# Editing an antibody Fv against bacterial thioredoxin

Target, a bacterial thioredoxin: MTNEGEKEFPKSFNRLIKESDKPVLVDFFATWCKPCNAVSPTIKKLAKEYKGRILTIKIDIDVKRHVQSRYHVISVPTIMLFWKGEELLRISGAQSYEHYKEQIELHLPKE

Starting Fv, numbered sequentially along each chain: VH: DVQLQESGPGLVKPSQSLSLTCTVTGYSTTGRYFENWIRQFPGNELEWMGYISEEGNPSYNPSLKSRISITRDTSKNQFFLQLNPVTTEDTATYYCARLEVKEGALQYWGQGTLVTVSA VL: DIKMTQSPSLMSASPGEKVTMTCSASSSSNNLYWYQQKPRSSPKPWIYLVSNLQSGVPARFSGSGSGTSYSLTISSMEAEDAATYYCQQHQGTLWTFGAGTKLEIK

All structures and binding outcomes here were predicted by computer, and none was measured.

## Heavy-chain CDR-H3 and CDR-H1

In the first step, heavy-chain V101Y was predicted to make a far looser binder than the starting design. Val101, in CDR-H3, had rested against the target's Ile74. With tyrosine there, no reliable binding arrangement emerged. A compact, branched side chain probably suited this hydrophobic contact better than a large ring.

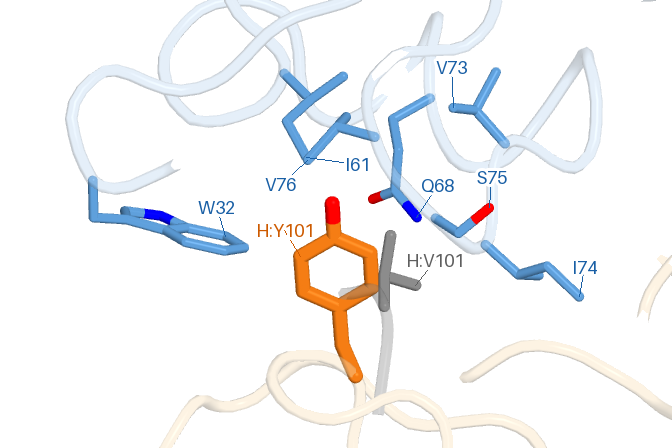
Heavy-chain V101Y near target Trp32, Ile74 and Ser75, with the old side chain gray, the new one orange and target residues blue. Throughout, dashed lines are the polar contacts of just the one model drawn; the text follows the consensus of the predictions, so the two can differ.

Heavy-chain R32D, in CDR-H1, was expected to weaken the complex. Arg32 had lain against the target's Arg65 despite their shared positive charge. Aspartate formed a salt bridge with Arg65 and touched target Gln68, but also approached the negative target Asp62, while heavy-chain Leu99 lost contact with Ile74. Arginine's long reach may have mattered more than matching one charge.

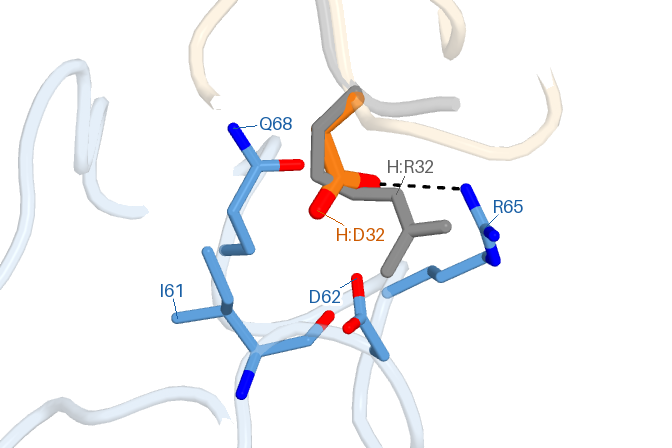
Heavy-chain R32D with target Ile61, Asp62, Arg65 and Gln68.

Against the starting design, heavy-chain T30F left predicted binding about the same. Thr30, also in CDR-H1, had touched the target's Trp32, whereas phenylalanine found no lasting partner. Heavy-chain Phe34 gained contact with target Val73, and heavy-chain Tyr51 lost its hydrogen bond to target His72. Threonine's contact seemed dispensable.

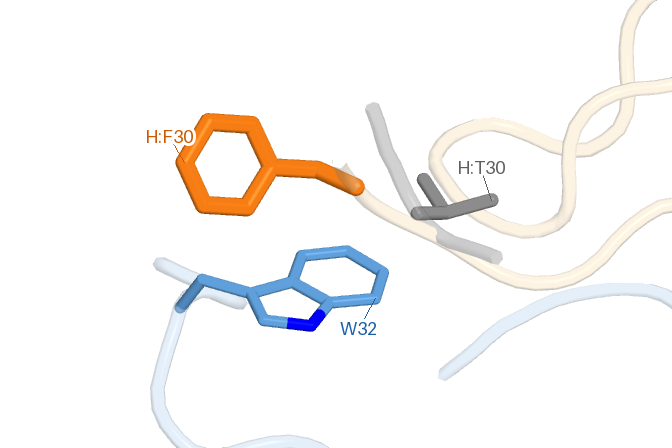
Heavy-chain T30F with target Trp32.

## CDR-L1 and CDR-H3

Light-chain N30H likely made the binder neither tighter nor looser. Asn30, in CDR-L1, had only grazed the target's Gln95 and His99, and histidine grazed His99 alone. Both polar side chains probably lay too far out to matter.

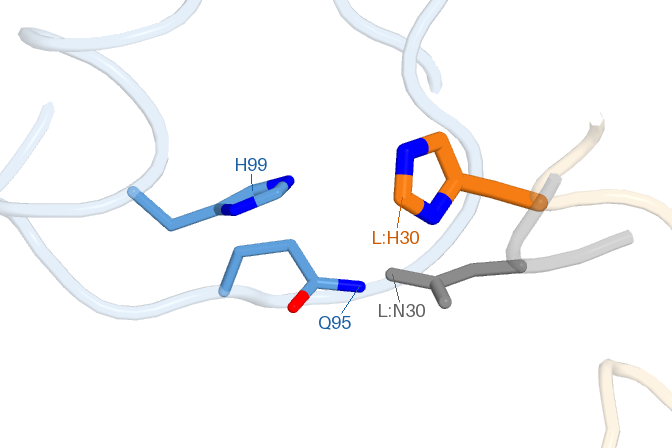
Light-chain N30H with target Gln95 and His99.

Heavy-chain G104S was expected to strengthen the complex greatly, and it gave the best design so far. Gly104, in CDR-H3, had brushed the target's Ile74 and Ser75, yet serine made no steady contact. Instead, heavy-chain Phe34 reached target Val73, Tyr51 reached Ile74, and Arg32 hydrogen-bonded to target Ser69. Heavy-chain Ser53 and Asn57 lost their bonds to Ser69, and Glu54 lost its salt bridge to Arg65. Serine is less flexible than glycine, so it may have steadied the loop and reseated the binder.

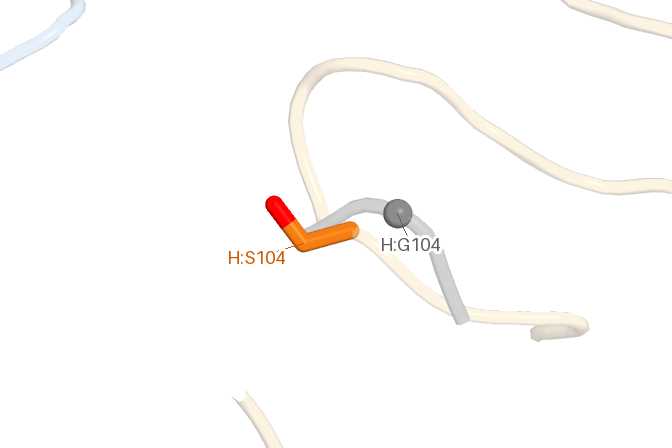
Heavy-chain G104S, with the old binder laid onto the new pose and no target residue close enough to draw.

## CDR-H2 and CDR-L3 around target His72

Against this Ser104 design, heavy-chain P58I left predicted binding essentially unchanged. Proline and isoleucine at this CDR-H2 position both just skimmed the target's His72. Heavy-chain Ser53 and Asn57 regained hydrogen bonds to Ser69, while Arg32 lost its bonds to Ser69 and the Arg65 backbone, changes that may have offset each other.

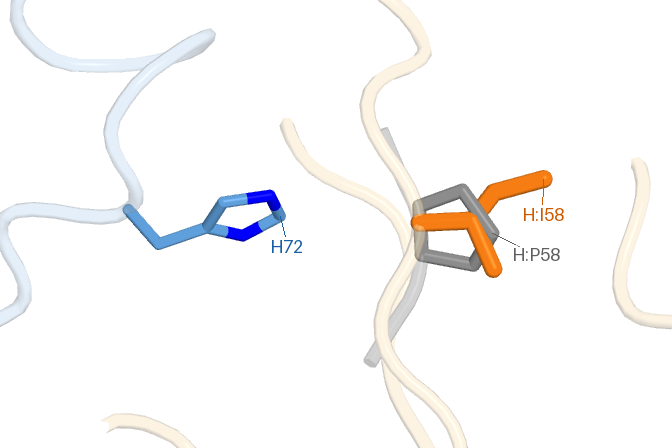
Heavy-chain P58I with target His72.

Light-chain H90V likely bound about as tightly as the best design so far. His90, in CDR-L3, had pressed against the target's Ile74, which the smaller valine scarcely reached. With several other side chains around Ile74, this contact was apparently expendable.

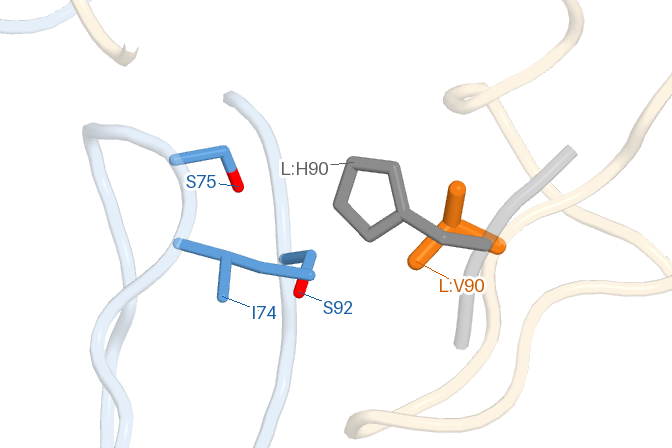
Light-chain H90V with target Ile74, Ser75 and Ser92.

Light-chain T93K was expected to leave the complex about as stable as before. Like threonine, lysine at this CDR-L3 position touched the target's His72. It also reached target Arg90, where repulsion between positive charges may have cancelled the benefit of extra contact.

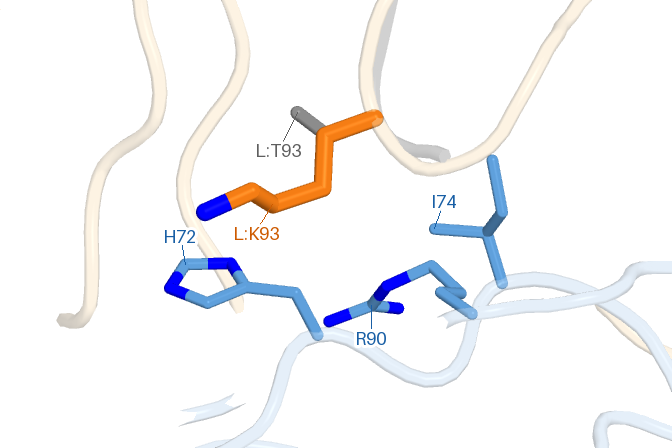
Light-chain T93K with target His72, Ile74 and Arg90.

## The target helix from Arg65 to Arg70

Against the best design so far, heavy-chain E54Q was predicted to give a better binder, and it was kept alongside G104S. Glu54, in CDR-H2, had already lost its salt bridge and only brushed the target's Gln68 and Ser69. Glutamine made no steady contact, but heavy-chain Ser53 and Asn57 recovered hydrogen bonds to Ser69 as Arg32 gave up its own. Removing an unpaired charge may have helped the loop settle against the helix.

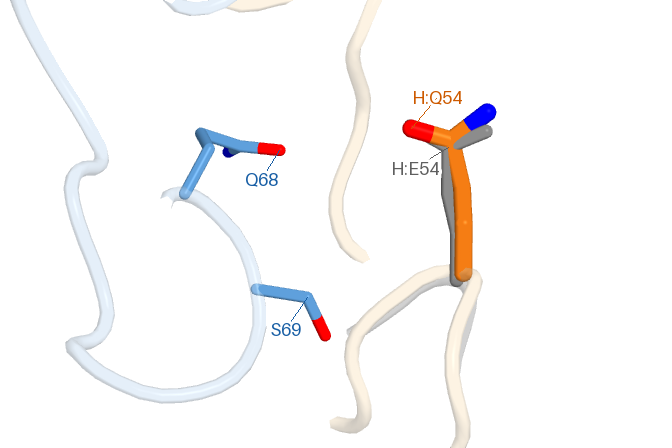
Heavy-chain E54Q with target Gln68 and Ser69.

Heavy-chain R32L likely loosened binding relative to that double variant. Arg32 had lain along the target's Arg65 and Gln68, hydrogen-bonding to the backbone of the first and to the second. Leucine touched both, plus target Ile61, but its side chain could form no hydrogen bonds. The backbone of heavy-chain Thr30 gained a bond to Arg65, and Leu99 left Ile74. Together with the aspartate result, this suggested a need for both length and hydrogen-bond donors.

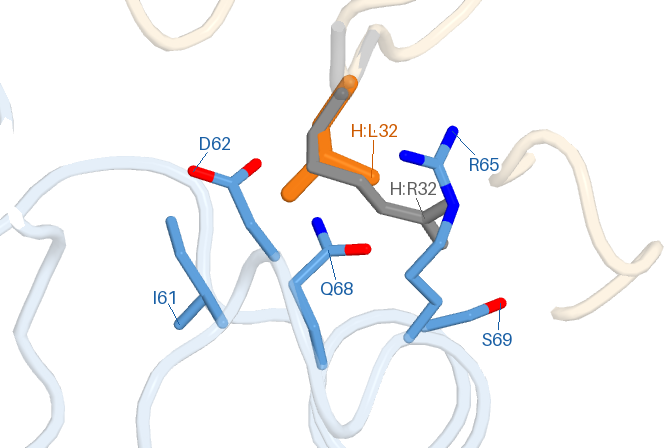
Heavy-chain R32L with target Ile61, Arg65 and Gln68.

Heavy-chain E55N was expected to weaken the complex. Glu55, in CDR-H2, had contacted the target's His66 and Ser69, while the shorter asparagine reached only Ser69. Heavy-chain Ser53 and Asn57 lost their hydrogen bonds to Ser69, though Arg32 gained one. Glutamate's length, or its negative charge beside an arginine-bearing helix, probably helped position the loop.

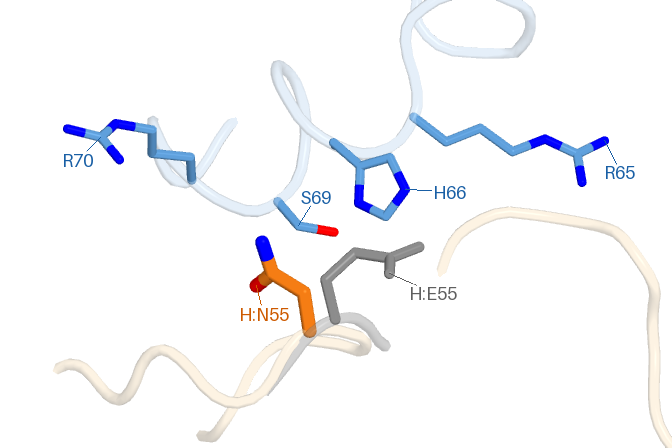
Heavy-chain E55N with target Arg65, His66, Ser69 and Arg70.

## Heavy-chain positions 56 to 58 and Val101

Against the best design so far, heavy-chain P58W made no real difference to predicted binding. Despite its bulk, tryptophan only skimmed the target's His72, as proline had, suggesting that added size here found no surface to bury.

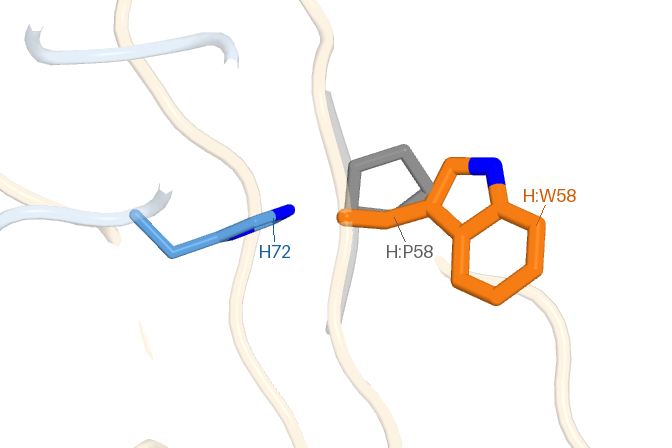
Heavy-chain P58W with target His72.

Heavy-chain G56T likely made a looser binder. Neither residue at this CDR-H2 position held any contact with the target, but the nearby Ser53 and Asn57 lost their hydrogen bonds to target Ser69, while heavy-chain Arg32 gained one. Glycine may have allowed a backbone turn that branched threonine could not easily adopt.

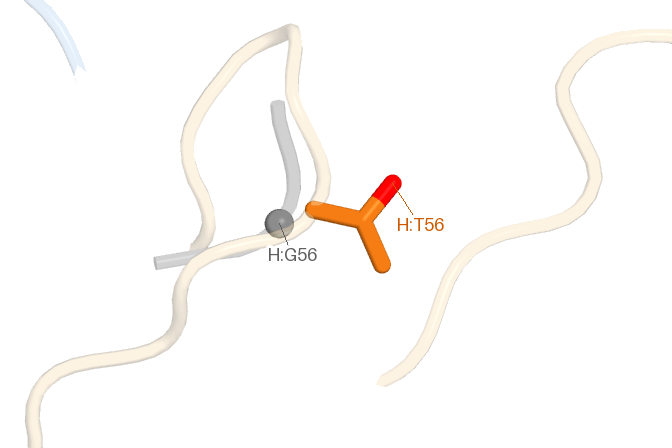
Heavy-chain G56T, with no target residue close enough to draw.

Heavy-chain P58S was expected to leave the complex much as it was. Serine, like proline, hardly met the target's His72, and heavy-chain Leu99 slipped off Ile74 with no evident cost. Position 58 had thus tolerated aliphatic, aromatic and small polar replacements.

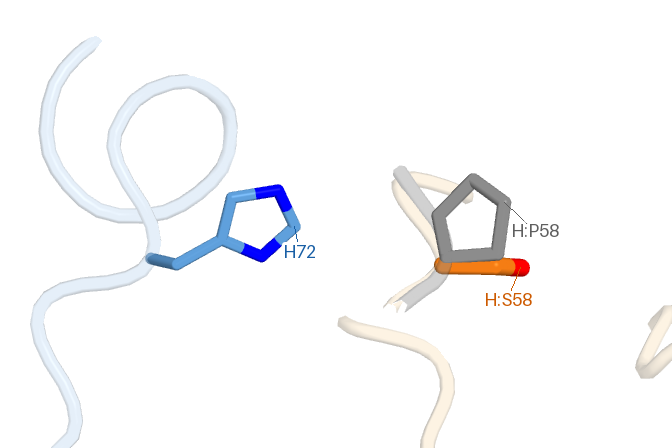
Heavy-chain P58S with target His72.

Against the best design so far, heavy-chain V101G was predicted to leave a far poorer binder. It removed the side chain that had rested on the target's Ile74, and the complex could no longer be modelled with confidence. Since tyrosine had fared similarly, valine's size and shape seemed important, whether for packing or for holding the loop.

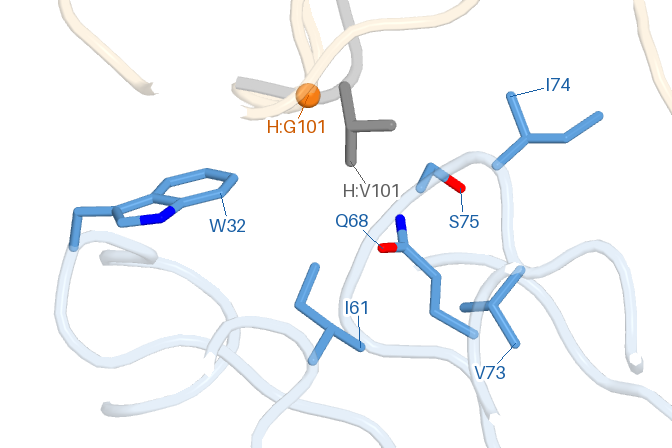
Heavy-chain V101G with target Trp32, Ile74 and Ser75.

Heavy-chain N57Y likely made the binder tighter, and it was kept. Asn57, in CDR-H2, had hydrogen-bonded to the target's Ser69 and touched Ser69 and Arg70. Tyrosine retained both packing contacts, extended to target His66 and hydrogen-bonded there instead, while heavy-chain Leu99 again left Ile74. The ring probably covered more of the helix while still offering a polar group.

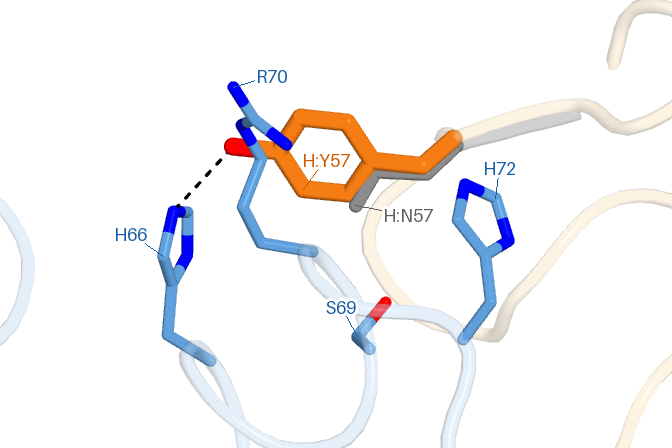
Heavy-chain N57Y with target His66, Ser69, Arg70 and His72.

## The resulting interface

The best design overall carried heavy-chain E54Q/N57Y/G104S. It was predicted to bind far better than the starting Fv, with a confidently modelled interface.

Final design: VH: DVQLQESGPGLVKPSQSLSLTCTVTGYSTTGRYFENWIRQFPGNELEWMGYISQEGYPSYNPSLKSRISITRDTSKNQFFLQLNPVTTEDTATYYCARLEVKESALQYWGQGTLVTVSA VL: DIKMTQSPSLMSASPGEKVTMTCSASSSSNNLYWYQQKPRSSPKPWIYLVSNLQSGVPARFSGSGSGTSYSLTISSMEAEDAATYYCQQHQGTLWTFGAGTKLEIK

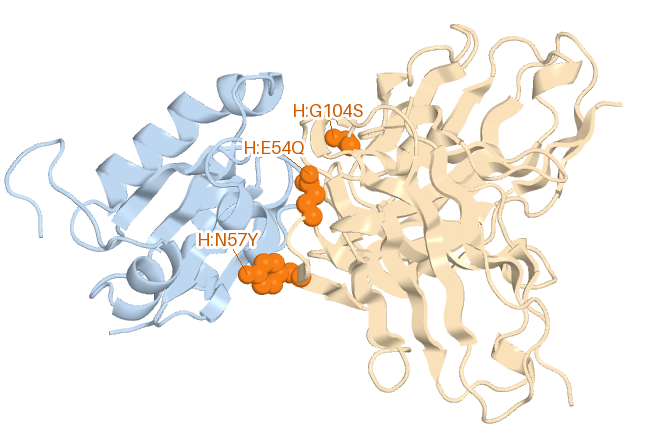
The whole final complex, with the target pale blue, the binder pale orange and side chains that differ from the start as orange spheres.

The predictions favored a binder that covered two neighboring target surfaces. On the loop from His72 to Ile74, they favored a compact hydrophobic valine at heavy-chain 101, in a cluster with heavy-chain Phe34 and Tyr51 and light-chain Trp95, although those aromatics were never varied. Along the helix from Arg65 to Arg70, they favored heavy-chain side chains with both reach and hydrogen bonding: Arg32, Glu55 and Tyr57, with Ser53 also bonding to target Ser69.

Heavy-chain residues without steady target contacts mattered too, with serine preferred at 104, neutral glutamine at 54 and glycine at 56. Edits at heavy-chain 30 and 58 and light-chain 30, 90 and 93 changed little. The predictions argued against a large ring or glycine at heavy-chain 101, shorter side chains at 32 or 55, and threonine at 56.